The target was a DUF1844 domain-containing protein from Desulfovibrionales.

Target sequence: MSEDGQDDLKCVCSDLPQLDFGTFVLSMSSSALVHLGDVPEPESGRIVKNIPAAKQTIDILCMLESKTRGNLTDQESRLLRDMLFELRMKYVQHTD

Starting antibody Fv, numbered sequentially along each chain: VH: EVQLQQSGPELVKPGASVKVSCKASGYNFTVNYMYWVKQSHGKSLEWIGYILPFFGLTSYNQKFKGKATLTVDKSSSTAFMHLNSLTSEDSAVYYCARAESLRIGGMDYWGQGTSVTVSS VL: DIVLTQSPASLAVSLGQRATISCKASQSLKYDDDDLLNWYQQKPGQPPKLLIYAASSLASAIPARFSGSGSGTDFTLNIHPVQEEDAATYYCQQTRGSPRTFGGGTKLEIK

Here is the predicted structure of the unmutated complex.
């Protein structure tokens, strides 16, 4: 088992909860919605807008869509495109 | 087989609240969108909002923000719509409907509808 | 809001003939390569039933006599040949903008 800390760290990381791509996309989308003020901040329960952070999160999802093209299941691709679609619409509503 | 079973008719007084339920079966409840739609007598359909049960992620038609609240109970695969401060304008049939995508495709399975009547 | 205007408000069509229903949007419904318009059928006392999605894609288990066409702002639902069970109200719906909106409906009667 233990020889180099690198291999041992990978084994320890396997004990962490599995994160699939769909769950990751939803988590990022929720973060963007919090920054847009559409969802309360989890810790405080308050609406706290941070439009630049929302844009940054949306841009990250856009980059992921591009980098993952051709490598997603149909369900993963639909989810990512759906969330980008919804987030872009909401972003425009908050920047007018 | 996909099924959406809604709660029964509601007759209520102005100012009251109602909670309409929509029990889902035959598909993966947590990763599919649940839409809520209003249809007033003899009129077209109005989109109220959707919920994605996985995170309880909601989006509302601004017209219904403050009027409707969408929630889910993932353990029972049941979606809920709470309508508050009811007036005669809220009298309608309310539908739940499933969609696999927010963008492409439509509401492919619908509940049977729940009639809400607000009268004094 | 994106307004969807359906025409005609009602029509009567002989059995076996063609029914043509129009839906016009106040803004383009195009997103990427898709037109985000759906068609539903609703019979009295029943929920709506999805017929067409993405302007022209036939929903599961829907007969091929239903077809959708159009792009951008102008869309058409065609039913040919019309059968007795097609007597219903038909609604277009857009998912391009928020809120999602429906047309006012078109009632089809069979003569």
């Amino acid at each position: 088992m233990s020889e180099d800390g690198q291999d041992d760290l990978k084994c320890v990381c396997s004990d962490l909860p599995q994160l699939d791509f769909g769950t990751f996309v939803l988590s990022m989308s929720s973060s963007a919605l919090v920054h847009l003020g559409d969802v309360p901040e989890p810790e405080s329960g308050r609406i706290v807008k941070n439009i630049p952070a929302a844009k940054q999160t949306i841009d990250i999802l856009c980059m992921l869509e591009s980098k993952t093209r051709g490598n997603l299941t149909d369900q993963e691709s639909r989810l990512l495109r759906d969330m980008l679609f919804e987030l872009r619409m909401k972003y425009v509503q908050h920047t007018d | 087989e996909v099924q959406l079973q809604q709660s029964g008719p509601e007759l209520v007084k102005p100012g009251a609240s109602v909670k309409v339920s929509c029990k889902a079966s035959g598909y993966n409840f947590t990763v599919n969108y649940m839409y809520w739609v209003k249809q007033s007598h003899g009129k077209s359909l109005e989109w109220i909002g959707y919920i994605l049960p996985f995170f309880g992620l909601t989006s509302y038609n601004q017209k219904f923000k403050g009027k409707a609240t969408l929630t889910v109970d993932k353990s029972s695969s049941t979606a809920f719509m709470h309508l508050n401060s009811l007036t005669s304008e809220d009298s309608a049939v309310y539908y739940c409907a499933r969609a696999e995508s927010l963008r492409i495709g439509g509401m492919d399975y619908w509940g049977q509808g729940t009639s809400v009547t607000v009268s004094s | 809001d994106i307004v969807l205007t359906q025409s005609p408000a009602s029509l009567a069509v002989s059995l076996g003939q063609r029914a043509t229903i129009s839906c016009k949007a106040s803004q383009s419904l195009k997103y990427d390569d898709d037109d985000l318009l759906n068609w539903y059928q609703q019979k009295p006392g029943q929920p709506p039933k999805l017929l067409i999605y993405a302007a022209s894609s036939l929903a599961s288990a829907i007969p091929a006599r239903f077809s959708g066409s159009g792009s951008g702002t102008d869309f058409t639902l065609n039913i040919h040949p019309v059968q007795e069970e097609d007597a219903a109200t038909y609604y277009c719906q857009q998912t391009r903008g928020s809120p999602r909106t429906f047309g006012g409906g078109t009632k089809l009667e069979i003569k």

All structures and effects here were predicted, and none came from binding measurements.

Step 1 combined heavy Y33D + light Y31V + light T95V, which was predicted to make the binder far less potent than the starting design, the first template. Heavy Tyr33 (CDR-H1) had rested on target Met83, and light Tyr31 (CDR-L1) had packed against target Phe85 and hydrogen-bonded to Arg88. Light Thr95 (CDR-L3) had only grazed Phe85. The variant had no reliable pose. Losing the aromatic rings was a plausible cause, but no single replacement could be blamed.

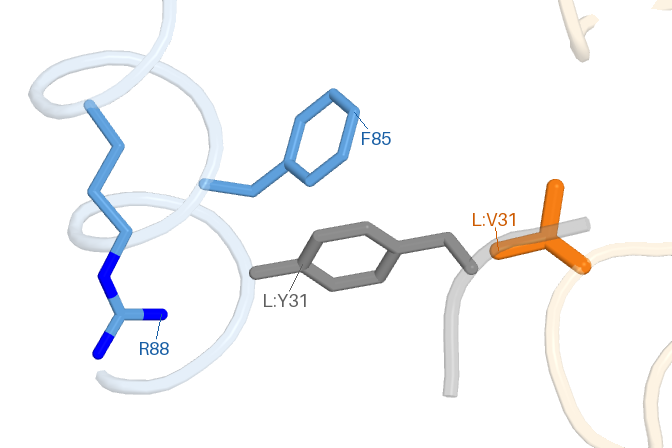
Light Y31V near target Phe85 and Arg88, with the old side chain gray, the new one orange and target residues blue. The close-ups each come from a single predicted structure, whose polar contacts are dashed; some don't hold up in repeat predictions, and the text doesn't count them.

Step 2, light L36F, greatly destabilized the modelled complex. Light Leu36 (CDR-L1) had packed against target Phe85, and with phenylalanine the binder could not be placed with confidence. The larger, rigid ring may not have fitted.

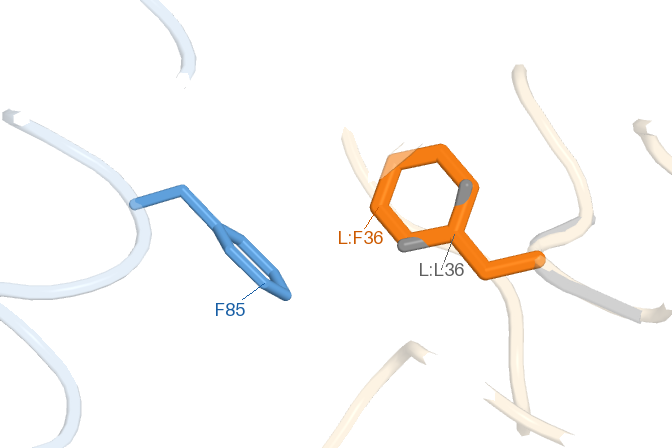
Light L36F near target Phe85, with the variant laid onto the earlier design's pose.

With heavy Y50K in step 3, predicted binding deteriorated sharply. Heavy Tyr50 (CDR-H2) had both packed against target Glu86 and hydrogen-bonded to it. Lysine offered a complementary charge but gave no dependable pose, suggesting that the ring's shape mattered more.

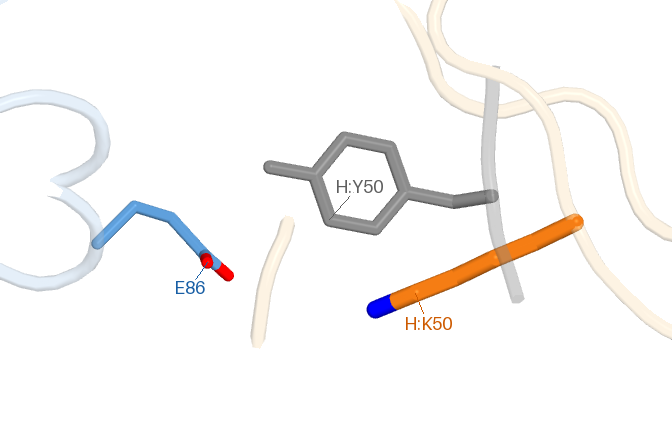
Heavy Y50K near target Glu86.

Step 4, heavy S101K, yielded a much looser predicted binder. Heavy Ser101 (CDR-H3) had hydrogen-bonded to target Asp82, whereas the lysine variant had no convincing placement. A long cation may have been too bulky here, or repelled by nearby target Arg78.

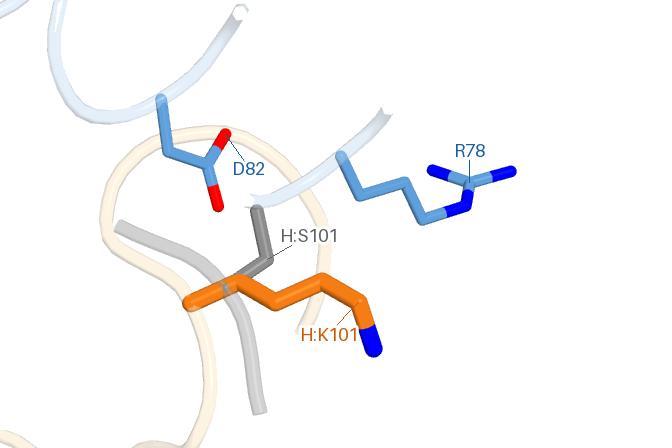
Heavy S101K near target Arg78 and Asp82.

What heavy L102M did in step 5 was boost predicted binding, and it became the template. In CDR-H3, leucine had lain against target Asp82 and Glu86, while methionine lay against Phe85 and Glu86. Heavy Phe55 gained packing on target Ser30 and Leu33. Meanwhile heavy Tyr33 left target Met83, heavy Ser59 lost its hydrogen bond to target Lys90, and light Ser98 left target Met89. The flexible side chain perhaps suited this particular pose.

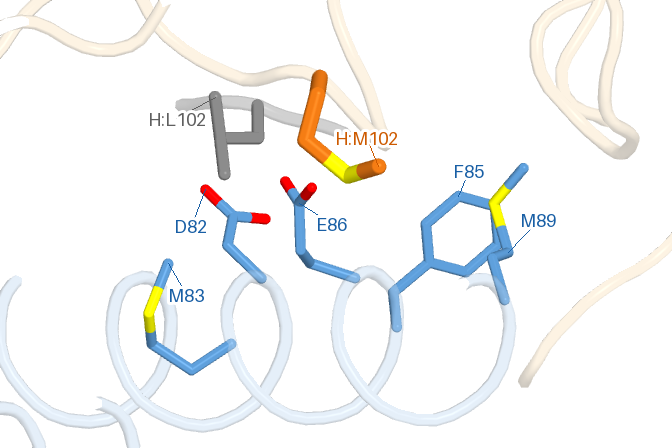
Heavy L102M among target Asp82, Met83, Phe85, Glu86 and Met89.

Step 6, light L36R, rendered the binder far less potent in the prediction. The leucine's packing on target Phe85 gave way to an uncertain pose. Together with step 2, this suggested that the site preferred a moderately sized aliphatic side chain to a larger one, charged or aromatic.

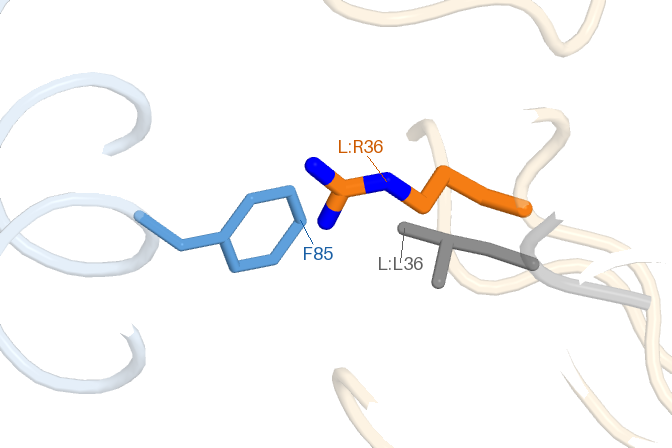
Light L36R near target Phe85.

Step 7, heavy L52Y + L57W + S101T, strongly destabilized the computed complex. In CDR-H2, heavy Leu52 had skimmed target Met83 and heavy Leu57 had packed on target Leu33 and Glu86. Heavy Ser101 had hydrogen-bonded to target Asp82. All three side chains grew and no trustworthy pose emerged, so crowding was possible, though its source was unresolved.

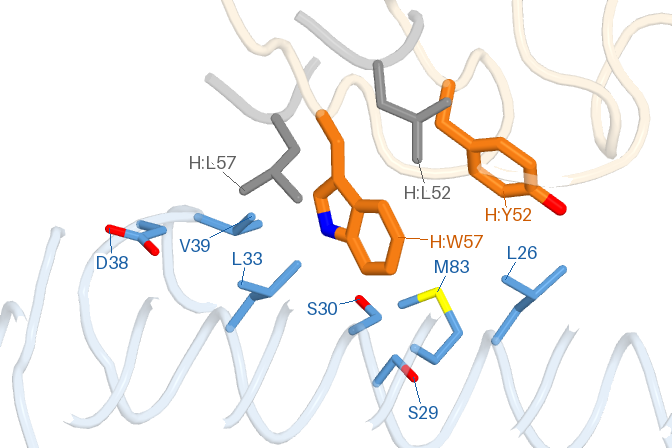
Heavy L57W and L52Y near target Leu26, Ser29, Ser30, Leu33 and Met83.

With light T95V alone in step 8, predicted binding held steady and the template was kept. Valine, similar in shape to threonine, grazed target Phe85 just as lightly. This pointed to the tyrosine replacements, singly or together, as the likelier trouble in step 1.

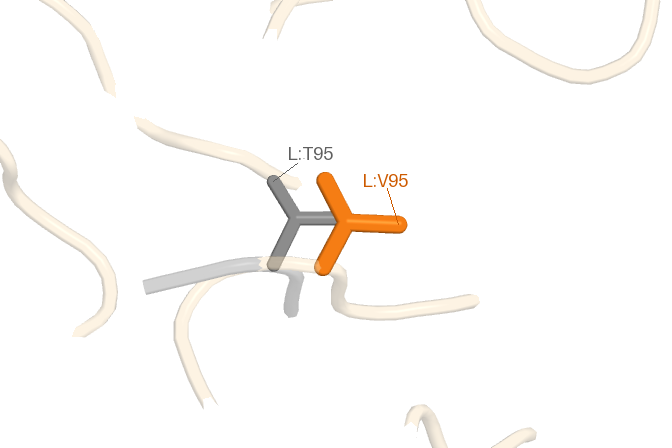
Light T95V, with no target residue close enough to be drawn.

Step 9, heavy V31D + F55Y + L57W, yielded a tighter predicted binder and a new template with a shifted pose. Heavy Val31 (CDR-H1) had made no lasting contact, but aspartate packed against and hydrogen-bonded to target Gln75. Heavy Phe55 (CDR-H2) had covered target Leu26, Ser30 and Leu33, while tyrosine moved onto Gly22, Thr23, Leu26 and Leu79. Heavy Trp57 traded the leucine's Glu86 contact for a broad patch of target Leu26, Ser29, Ser30, Leu33 and Met83, a largely nonpolar surface suited to an indole.

Heavy Tyr33 and Met102 also gained packing on target Asp82, with Tyr33 adding a hydrogen bond. Heavy Tyr50 lost its bond to target Glu86, and heavy Phe54 left target Leu26. The credit belonged to the three replacements jointly, although Trp57 was evidently tolerable in this setting.

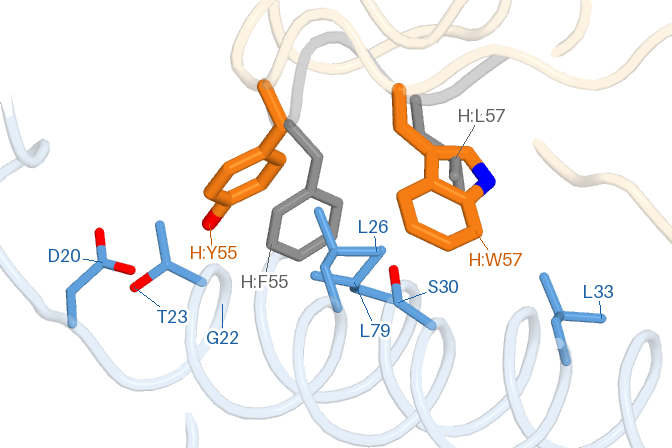
Heavy F55Y and L57W near target Asp20, Gly22, Thr23, Leu26, Ser30, Leu33 and Leu79, with the old binder laid onto the new pose.

In step 10, heavy F54Q boosted predicted binding and was carried forward. Both side chains at this CDR-H2 position only brushed target Asp20, and heavy Tyr55 lost its packing on target Leu79. The contacts did not explain the gain. Glutamine may simply have suited a polar edge better than an underused hydrophobic ring.

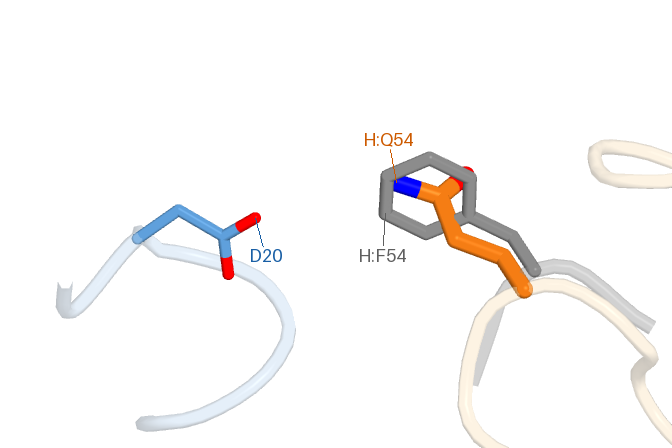
Heavy F54Q near target Asp20.

Step 11, heavy Y33W + S101K + M102F, left the binder far less potent by prediction, with no credible pose. All three original residues had engaged target Asp82: Tyr33 by packing and a hydrogen bond, Ser101 by a hydrogen bond, and Met102 by packing that extended to Glu86. S101K had been damaging alone in step 4 and was a natural suspect, but the other two could have contributed.

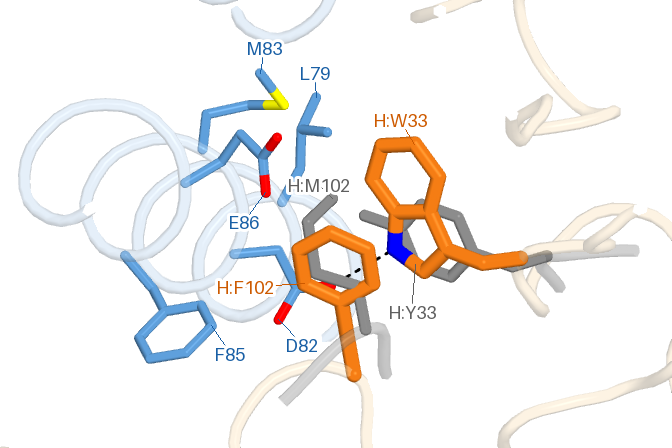
Heavy M102F and Y33W near target Leu79, Asp82, Met83, Phe85 and Glu86.

Step 12, heavy L52Y, left the stability of the modelled complex essentially unchanged and was not kept. Tyrosine packed on target Leu79, which leucine had hardly reached. There was apparently room for a ring, but little reward for it.

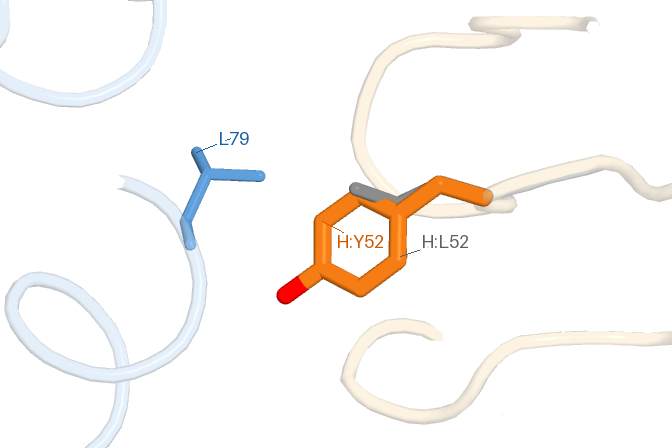
Heavy L52Y near target Leu79.

With heavy Y55F in step 13, predicted binding deteriorated. In the template, Tyr55 hydrogen-bonded to target Asp20 and packed on Gly22, Thr23 and Leu26. Phenylalanine kept the packing but lost the bond, which indicated that the hydroxyl was useful in this pose.

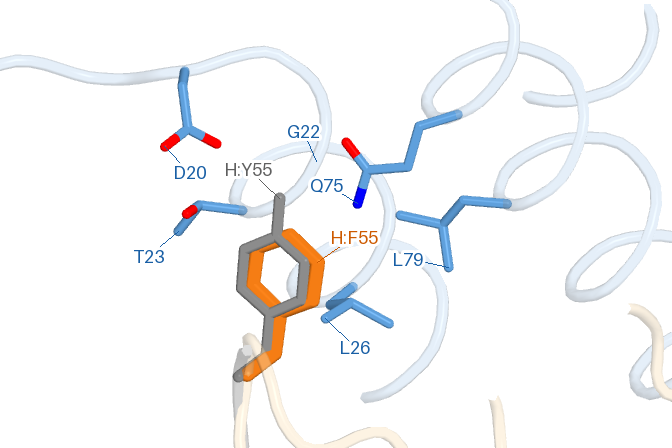
Heavy Y55F among target Asp20, Gly22, Thr23, Leu26, Gln75 and Leu79.

Step 14, heavy M102L, yielded a tighter predicted binder and became the template. Leucine kept methionine's packing on target Asp82 and Glu86 and added a backbone hydrogen bond to Asp82. Heavy Tyr50 regained its bond to target Glu86, while heavy Glu100 lost a backbone hydrogen bond to target Arg78 and heavy Arg103 lost its salt bridge with target Asp82. This reversed step 5, so the preferred side chain seemed to depend on the surrounding residues and the pose.

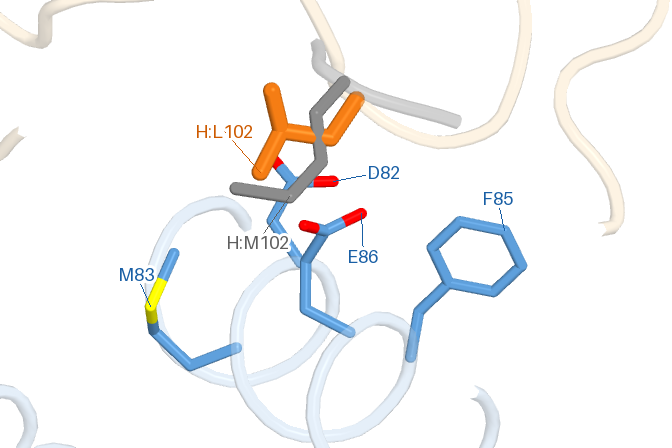
Heavy M102L among target Asp82, Met83, Phe85 and Glu86.

Step 15 applied heavy L52Y to this template and left predicted binding as it was, so leucine stayed. Where leucine had grazed target Leu79, tyrosine packed on it and hydrogen-bonded to Gln75. Heavy Asp31 gained a backbone hydrogen bond to target Arg78, and heavy Tyr55 returned to target Leu79. Again, added contacts brought no clear advantage.

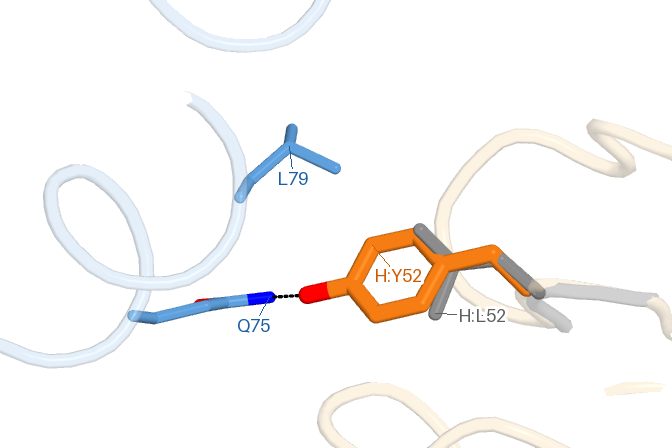
Heavy L52Y near target Gln75 and Leu79.

Step 16, light A59G, left the binder about equally potent in the prediction and was not adopted. Neither residue at this CDR-L2 position made steady contact with the target, so the methyl group probably mattered little.

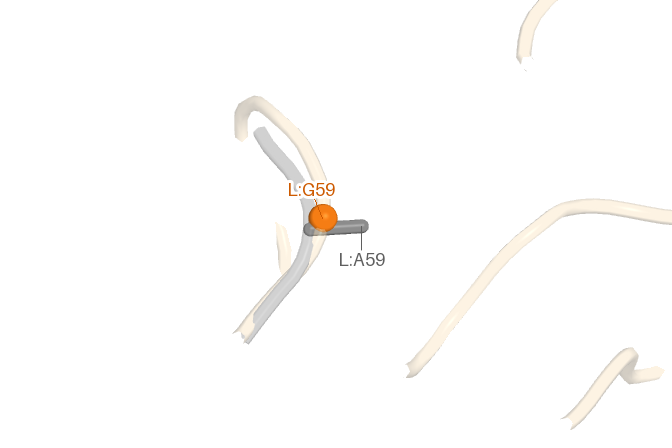
Light A59G, with no target residue near enough to be shown.

Step 17, heavy L102F, left the computed complex about as stable as the template, which was retained. Phenylalanine preserved the leucine's contacts with target Asp82 and Glu86 and also reached Phe85 and Met89. Heavy Tyr55 gained packing on target Leu79, heavy Ser59 a hydrogen bond to target Glu86, and heavy Arg103 a backbone hydrogen bond to target Asp82. Light Arg100, however, lost its salt bridge with target Glu86, which may have offset these gains.

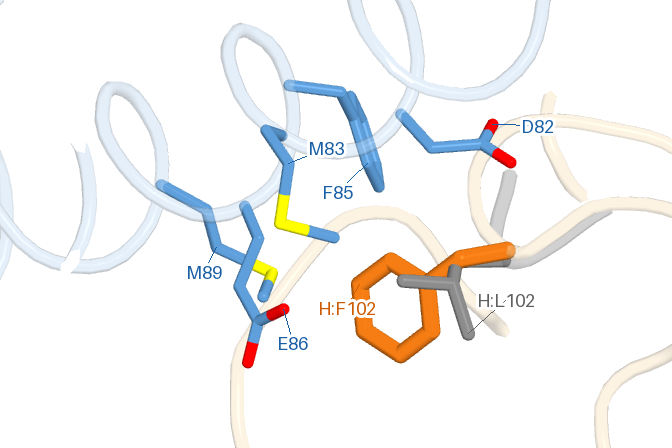
Heavy L102F among target Asp82, Met83, Phe85, Glu86 and Met89.

The best design was the template from step 14, carrying heavy V31D + F54Q + F55Y + L57W. It was predicted to bind far better than the starting design, with a confidently modelled interface.

Final sequences: VH: EVQLQQSGPELVKPGASVKVSCKASGYNFTDNYMYWVKQSHGKSLEWIGYILPQYGWTSYNQKFKGKATLTVDKSSSTAFMHLNSLTSEDSAVYYCARAESLRIGGMDYWGQGTSVTVSS VL: DIVLTQSPASLAVSLGQRATISCKASQSLKYDDDDLLNWYQQKPGQPPKLLIYAASSLASAIPARFSGSGSGTDFTLNIHPVQEEDAATYYCQQTRGSPRTFGGGTKLEIK

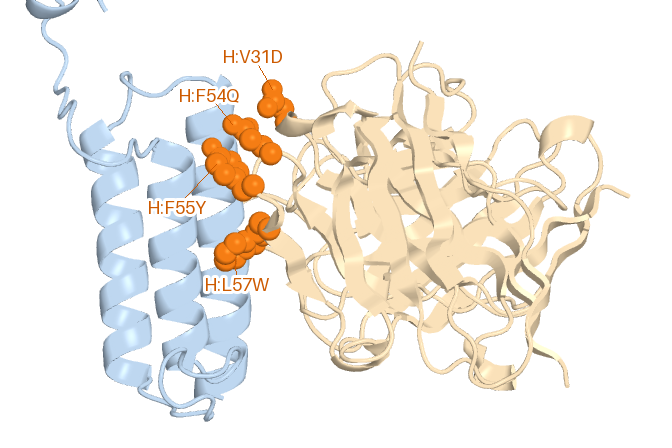
The whole final complex, with the target pale blue, the binder pale orange and side chains that differ from the start as orange spheres.

Overall, the predictions favored a binder that surrounded target Asp82 and Glu86 with well-fitted polar partners. Heavy Tyr33 and the small Ser101 hydrogen-bonded to Asp82, while heavy Tyr50 and light Arg100 engaged Glu86. Heavy position 102 packed against both acids and accepted several hydrophobic side chains, with leucine ahead of methionine and level with phenylalanine in the final setting. Target Phe85 was covered by light Tyr31, light Leu36 and heavy Arg103.

On the neighboring surface, the favored design placed a broad aromatic, heavy Trp57, over target Leu26, Leu33 and Met83, and a hydroxyl-bearing ring, heavy Tyr55, within reach of target Asp20. Polar residues suited the rim, with heavy Asp31 meeting target Gln75 and glutamine preferred to phenylalanine at heavy 54.

The predictions argued against lysine at heavy 50 or 101 despite the nearby acids, against phenylalanine or arginine at light 36, and against removing the hydroxyl of heavy Tyr55. Replacing heavy Tyr33 or light Tyr31 looked risky, though this was tested only in combinations. The replacements at heavy 52, light 59 and light 95 made little predicted difference on their own.